The target is a DUF433 domain-containing protein from Acidimicrobiales.

Target sequence: MERITIDPKVMGGVPCLRGLRIPVATVVNMIAGGMTPEQVVDELPPLELDDVRAALRYAADAVADREIPLQPAG

Starting binder: NEEEEEEEESEEEREERERRILKPLIYSEAIEVFGPSDELDEFKELLRGAGEDLIVLKVVLAFLRLIAEIEDPEERREWIEALLDFLRRVAQ

The two are predicted to dock like this:
Amino acid sequence: MERITIDPKVMGGVPCLRGLRIPVATVVNMIAGGMTPEQVVDELPPLELDDVRAALRYAADAVADREIPLQPAG
Amino acid sequence: NEEEEEEEESEEEREERERRILKPLIYSEAIEVFGPSDELDEFKELLRGAGEDLIVLKVVLAFLRLIAEIEDPEERREWIEALLDFLRRVAQ
């Protein structure tokens, strides 16, 4: 199973980390706001460093494709 | 209500303010990651071509910050190539 999931019943269908209500966009925003990947993991204990890595790779593909929004409405 | 209009920052104004904050950070982190190198020069050219969409800048900065923490040279190289490939795709 991939670390990134898209489920219409979870946060309106935005990409999230597997089994968690943590959007990919949240991880990207946390790091862009000044947190290191290790700090993100420390702040969100269920996450692993590989989740952060997967989130970044997914975000890059989604943005380059321009077809999948990363940011939820709320 | 004039106060509501003055108090609410438009989405465009928020994005411009965030771009003003993000761009210097991106250049600073890129210098840390690449050092003075042909790759830094390539990164700067690609970044100029990729535009200034806020989400693009955030992804770039997040990649640079991840790369800065990677000590393994092969993994670090893989992530650097992923960042440059991302910029090439966006610049098209």

All structures and binding effects here are computed rather than measured, and could be wrong.

We begin with two mutations in binder helix 3, I to D at position 55 and L to F at position 66. I55 lies against target V63 and L70, and L66 against target P37, R53 and L56. I'd call the pair a predicted winner. D55 keeps V63 and forms a salt bridge with target R66, while F66 keeps the leucine's partners and reaches V52. The added charge pair or the ring's fuller packing could each explain the gain, which comes despite binder K58 losing its hydrogen bond to target N29. This becomes the parent.

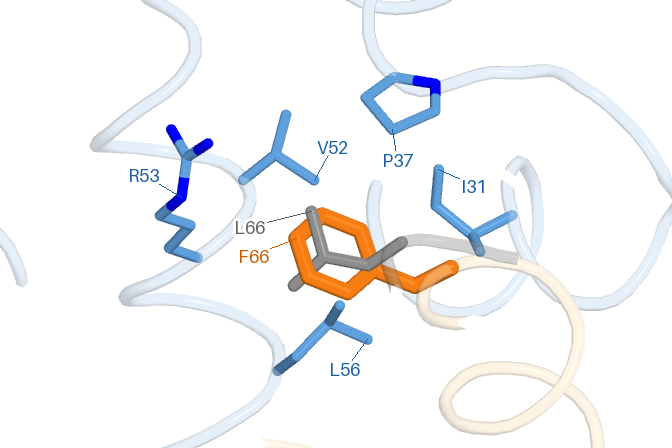
L to F at binder position 66, with the old side chain gray, the new one orange, and target I31, P37, V52, R53 and L56 blue. Dashes in these pictures mark polar contacts in a single prediction; the description keeps to bonds found in a majority of the models.

In helix 4, a variant combines E to D at position 75, A to E at 82 and F to Y at 86. E75 pairs with target R53, A82 grazes target R57, and F86 covers target A60, V63 and A64. It is predicted to bind far worse than the parent. D75 keeps the salt bridge and E82 adds one to R57, but Y86 loses V63, and binder W79 loses target L56. I suspect the hydroxyl suits this nonpolar patch poorly, though it is not tested alone.

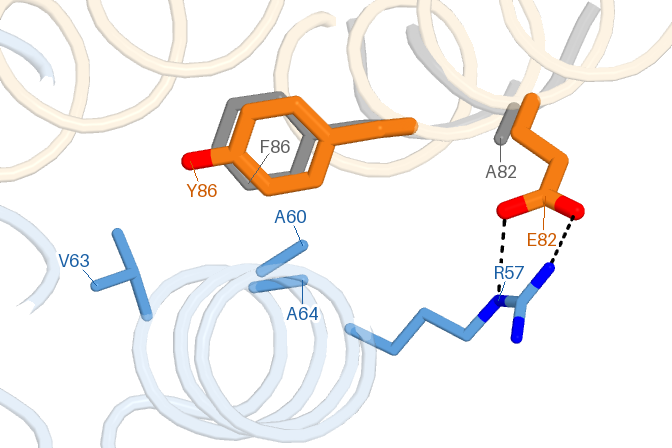
F to Y at 86 and A to E at 82, with target R57, A60, V63 and A64.

Next come F to R at position 63, E to T at 69 and W to Y at 79. F63 rests on target L56 and A60, E69 on target T36 and P37, and W79 on target R53, L56 and R57. The computed verdict is strongly destabilizing, with no reliable placement of the binder. Putting a charge against leucine and alanine while shrinking the tryptophan is a plausible cause.

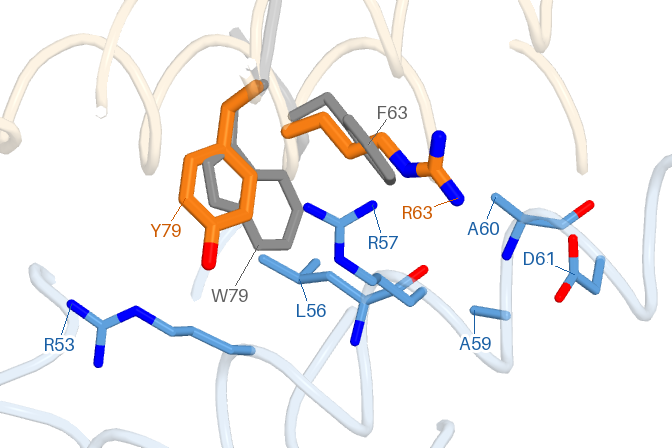
W to Y at 79 and F to R at 63, laid onto the parent's pose, with target R53, L56, R57 and A60.

Within helix 3, take L to F at position 61, A to I at 62 and R to H at 65. L61 touches target A32, A62 sits against target I31 and A32, and R65 hydrogen-bonds to the A32 backbone and lies on target G34. I'd call this a heavy predicted loser. No dependable complex emerges, perhaps because the bulkier residues at 61 and 62 crowd the end of the target's helix.

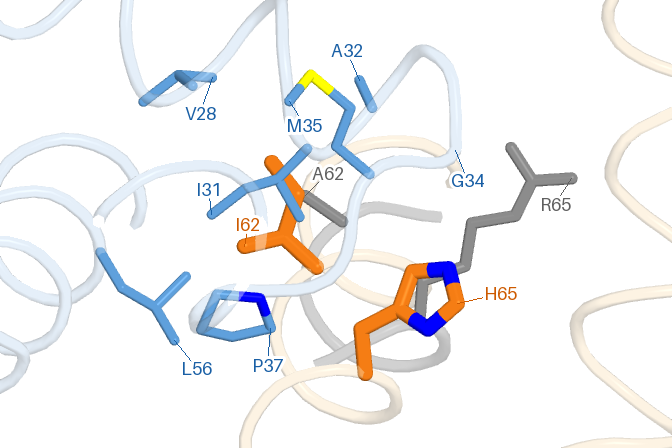
A to I at 62 and R to H at 65, with target I31, A32 and G34.

Another variant pairs A to I at position 62 with R to K at 89. The alanine meets target I31 and A32, while R89 bridges to target D61 and D65 and touches A64. Predicted binding falls far below the parent's, and the binder's placement is uncertain. Since lysine keeps the charge, I lean toward blaming the branched isoleucine, which this variant shares with the previous one.

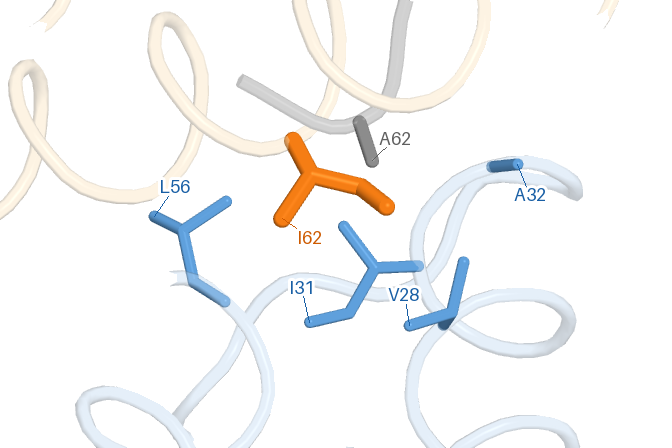
A to I at 62, with target V28, I31, A32 and L56.

Now consider D to H at position 53, K to M at 58 and W to R at 79. Binder D53 has no stable partner, K58 brushes target N29 and A32, and W79 lies on target R53, L56 and R57. The modelled effect is severely destabilizing, leaving no trustworthy pose. An arginine at 79 would face the target's own arginines, so repulsion and lost ring packing are likely contributors.

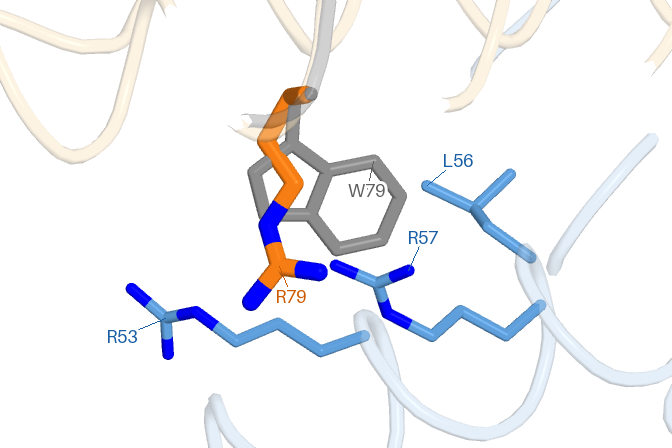
W to R at 79, laid onto the parent's pose, with target R53, L56 and R57.

With R to Y at position 65 and W to E at 79, we replace the hydrogen-bond donor to target A32 and the ring on target R53, L56 and R57. I'd expect this one to lose to the parent. Y65 packs against target I31, A32 and G34 without the hydrogen bond, and E79 forms salt bridges to both arginines but gives up L56. Complementary charge apparently does not cover the combined losses.

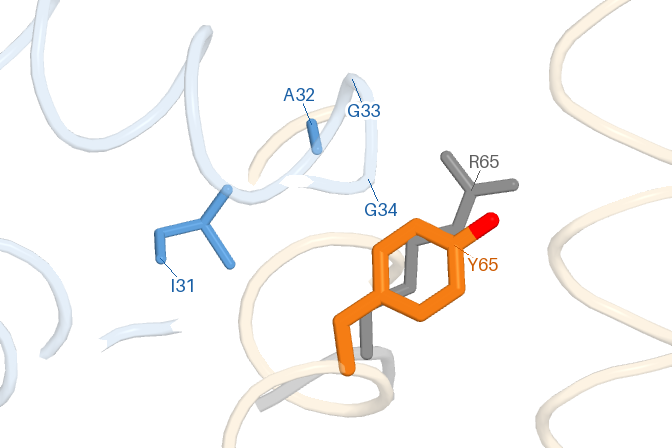
R to Y at 65, with target I31, A32, G33 and G34.

A to M at position 62 and E to Y at 75 alter the contact with target I31 and A32 and the salt bridge to target R53. This variant is modelled as a much poorer binder than the parent. M62 reaches target V28, I31, A55 and L56, and Y75 packs on and hydrogen-bonds to R53. However, the salt bridge is gone, as is binder R65's bond to target A32. The methionine may gain its contacts by nudging the helix out of place.

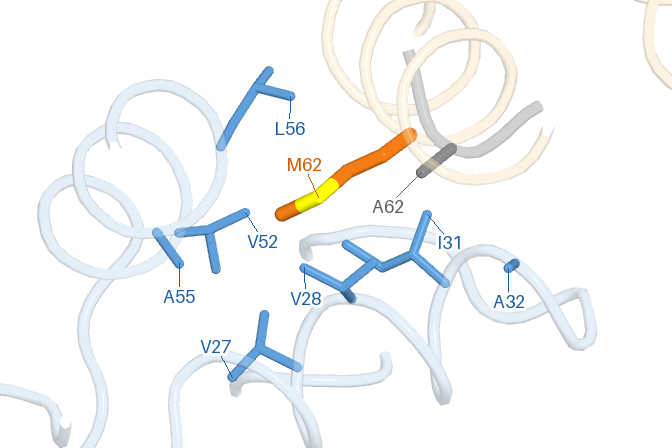
A to M at 62, with target V28, I31, A32, A55 and L56.

Then we have F to W at position 66 and R to Q at 89. F66 sits among target P37, V52, R53 and L56, and R89 pairs with target D61 and D65. The prediction is a large destabilization. W66 keeps the same neighbours, whereas Q89 retains only target A64. The missing salt bridges are the visible cost, though the larger ring may also fit less well.

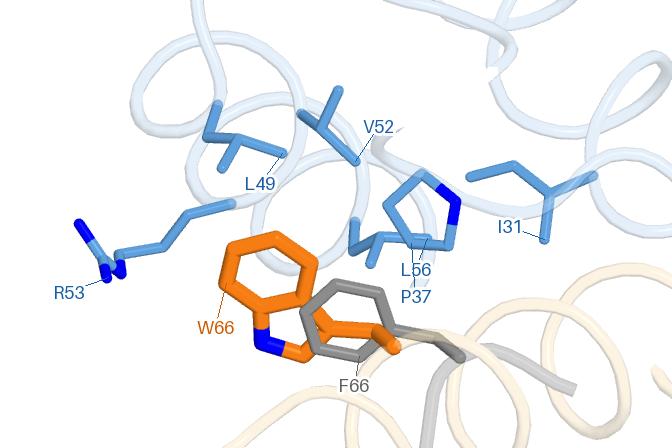
F to W at 66, with target P37, V52, R53 and L56.

L to R at position 61 and R to P at 65 both replace residues that contact target A32. I'd call the combination a decisive predicted loser, and it yields no credible docking. Proline probably distorts helix 3 and cannot donate the hydrogen bond, while arginine brings charge to a nonpolar contact.

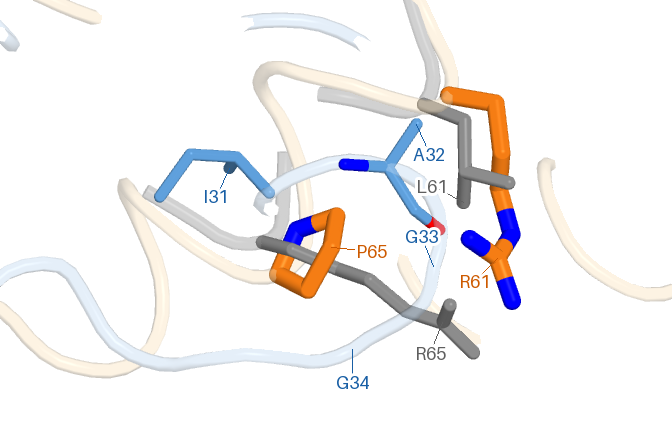
R to P at 65 and L to R at 61, laid onto the parent's pose, with target I31, A32, G33 and G34.

Another combination is K to N at position 58, R to E at 65 and E to M at 75. K58 skims target N29 and A32, R65 bonds to the target's backbone, and E75 pairs with target R53. Computed binding is far weaker than the parent's. N58 remains marginal, E65 only packs on target I31, and M75 has no lasting contact. Glutamate cannot donate to a backbone carbonyl and methionine cannot pair with arginine, which together may explain the drop.

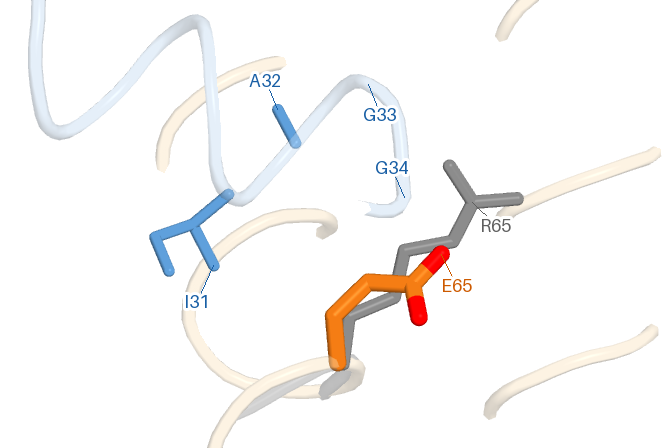
R to E at 65, with target I31, A32, G33 and G34.

Now take S to K at position 28 in helix 1, with L to I at 54 and K to I at 58 in helix 3. Of the old residues, only K58 reaches the target, lightly, at N29 and A32. The predicted verdict is stabilizing. K28 and I54 make no persistent contact, and I58 just grazes target V28, N29 and A32, so the contacts do not explain the gain. All three mutations carry forward into the new parent.

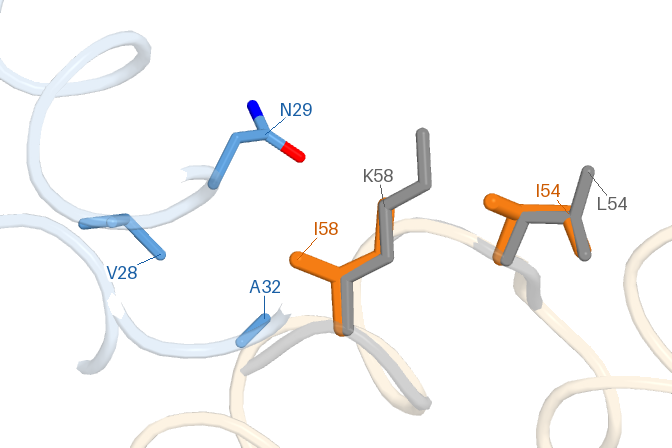
K to I at 58 and L to I at 54, with target V28, N29 and A32.

R to N at position 65 and A to E at 82 change the donor to target A32 and the alanine near target R57. I'd call this about neutral for predicted binding, so the parent stays. N65 hydrogen-bonds to the backbone of both target I31 and A32, and E82 pairs with R57. A neutral donor seems able to stand in for arginine. The result also shifts suspicion away from E82 in the earlier helix 4 variant.

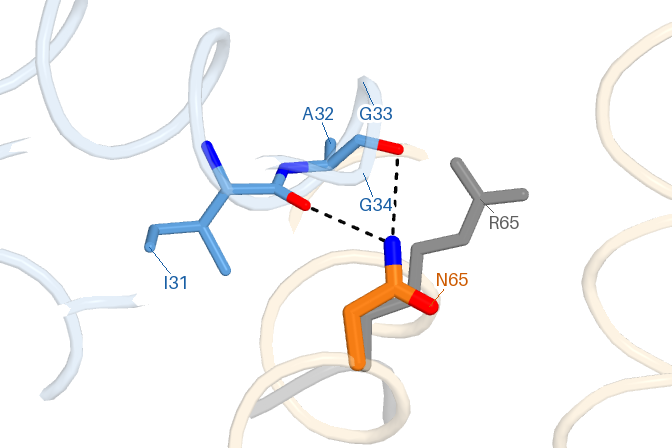
R to N at 65, with target I31, A32, G33 and G34.

Next are V to S at position 59, A to N at 62 and W to Q at 79. V59 touches target A59, A60 and V63, A62 meets target I31 and A32, and W79 covers target R53, L56 and R57. The variant is predicted to be a far worse binder, with no convincing bound arrangement. Each mutation makes a packing residue polar, which probably strips away too much hydrophobic surface.

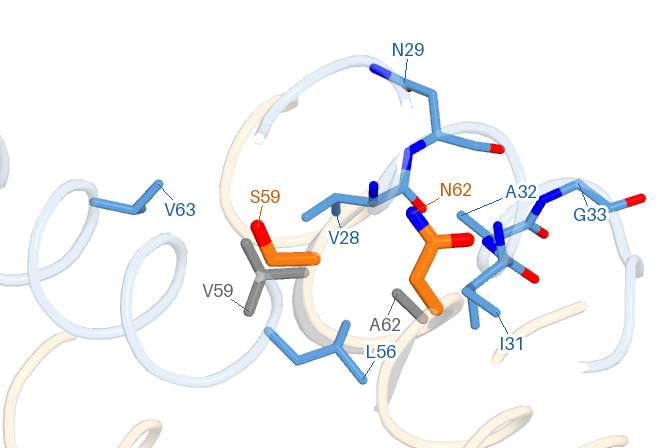
A to N at 62 and V to S at 59, laid onto the parent's pose, with target I31, A32, L56 and V63.

E to D at position 6, a loop residue with no regular target contact, now joins R to N at 65 and A to E at 82, the sites facing target A32 and R57. The computed effect is roughly neutral. N65 and E82 repeat their hydrogen bonds and salt bridge, and D6 appears to add nothing. The parent is retained.

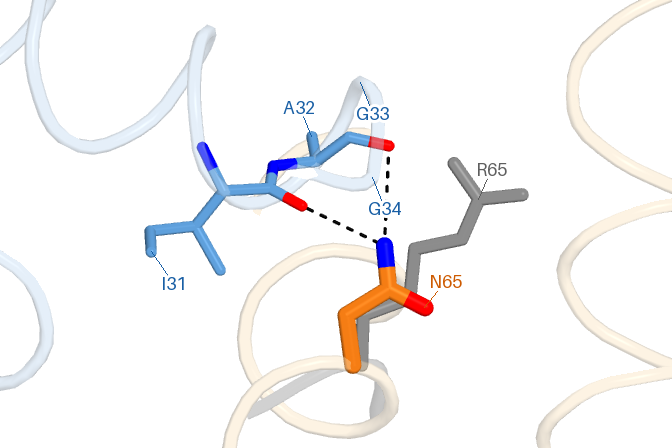
R to N at 65, beside target I31, A32, G33 and G34.

E to L at position 18 changes a helix 1 residue that does not engage the target, and V to A at 56 trims one resting on target E67. I'd call the pair a predicted draw, leaving the parent in place. L18 finds no partner and A56 only brushes target V63, which suggests the E67 contact matters little.

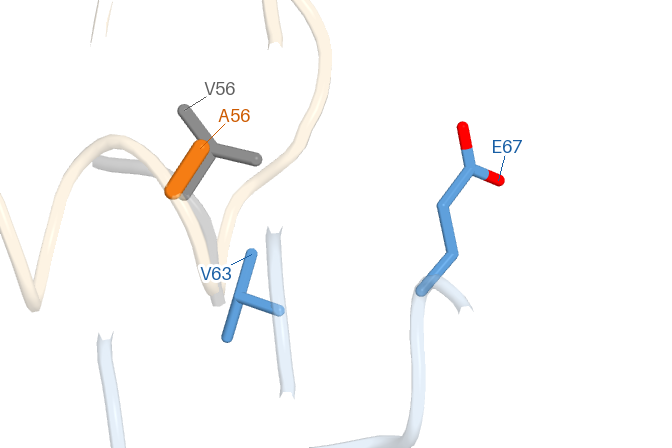
V to A at 56, with target V63 and E67.

V to A at position 56 returns with E to F at 75 and F to G at 86. The old residues contact target E67, target R53, and target A60, V63 and A64, respectively. Modelled binding is much worse than the parent's. F75 hardly reaches R53, and G86 keeps only a faint touch on A64. Since A56 was tolerated before, the lost salt bridge and ring are the likelier causes, and glycine may also loosen helix 4.

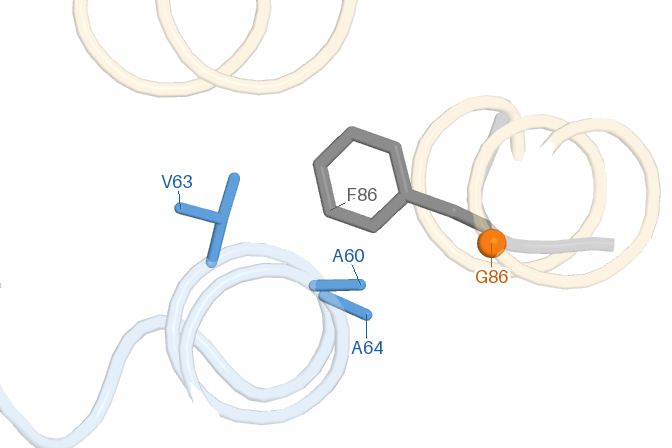
F to G at 86, with target A60, V63 and A64.

I to V at position 58 and A to W at 82 alter light contacts, the first with target V28, N29 and A32 and the second with target R57. The predicted verdict is destabilizing. V58 grazes the same residues and W82 packs on R57, but binder V59 loses target V63 and binder E69 comes near the like-charged target E38. The bulky ring may shift the binder slightly, though either mutation could be responsible.

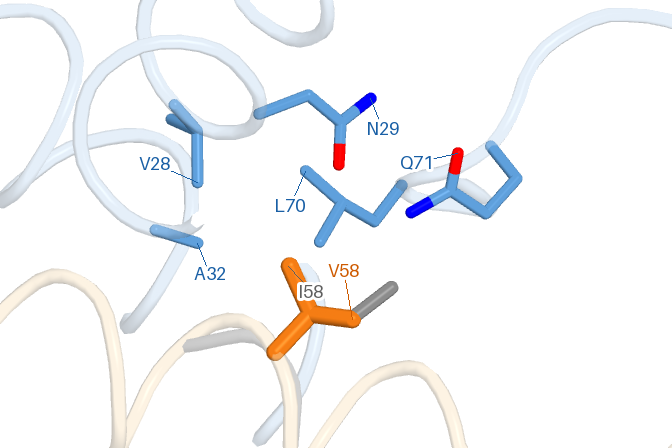
I to V at 58, with target V28, N29 and A32.

The best design overall carries S to K at position 28, L to I at 54, I to D at 55, K to I at 58 and L to F at 66. It is predicted to bind far better than the start, with a confidently modelled interface.

Final binder: NEEEEEEEESEEEREERERRILKPLIYKEAIEVFGPSDELDEFKELLRGAGEDIDVLIVVLAFLRFIAEIEDPEERREWIEALLDFLRRVAQ

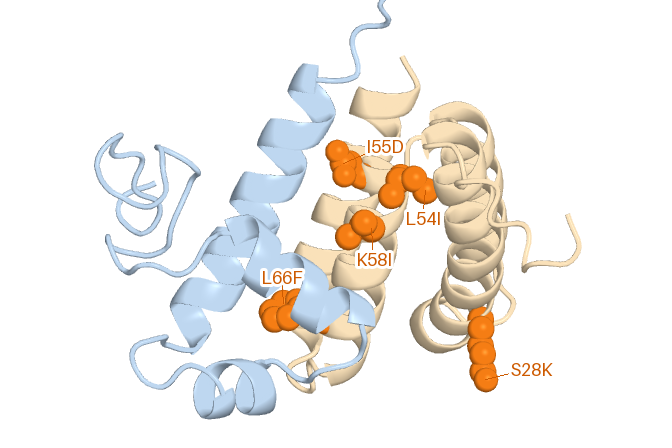
The final complex, with the target pale blue, the binder pale orange, and side chains that differ from the start as orange spheres.

For this target, the predictions favor a nonpolar face on binder helices 3 and 4, bordered by complementary charges. That means F63 and W79 around target L56, F66 against target P37 and V52, and V59 and F86 over target A60 and V63. Position 62 seems to need a small residue, since every variant enlarging it fares badly, and position 65 suits a donor to the target's backbone, either arginine or asparagine. At the edges, the favored pairs are binder D55 with target R66, binder E75 with target R53, and binder R89 with target D61 and D65.

The predictions argue against making the packing residues polar, putting proline or glycine in the contact helices, and placing positive charge opposite target R53 and R57. Added contacts alone do not reliably help. Because the mutations always come in groups, each single-position preference remains an inference.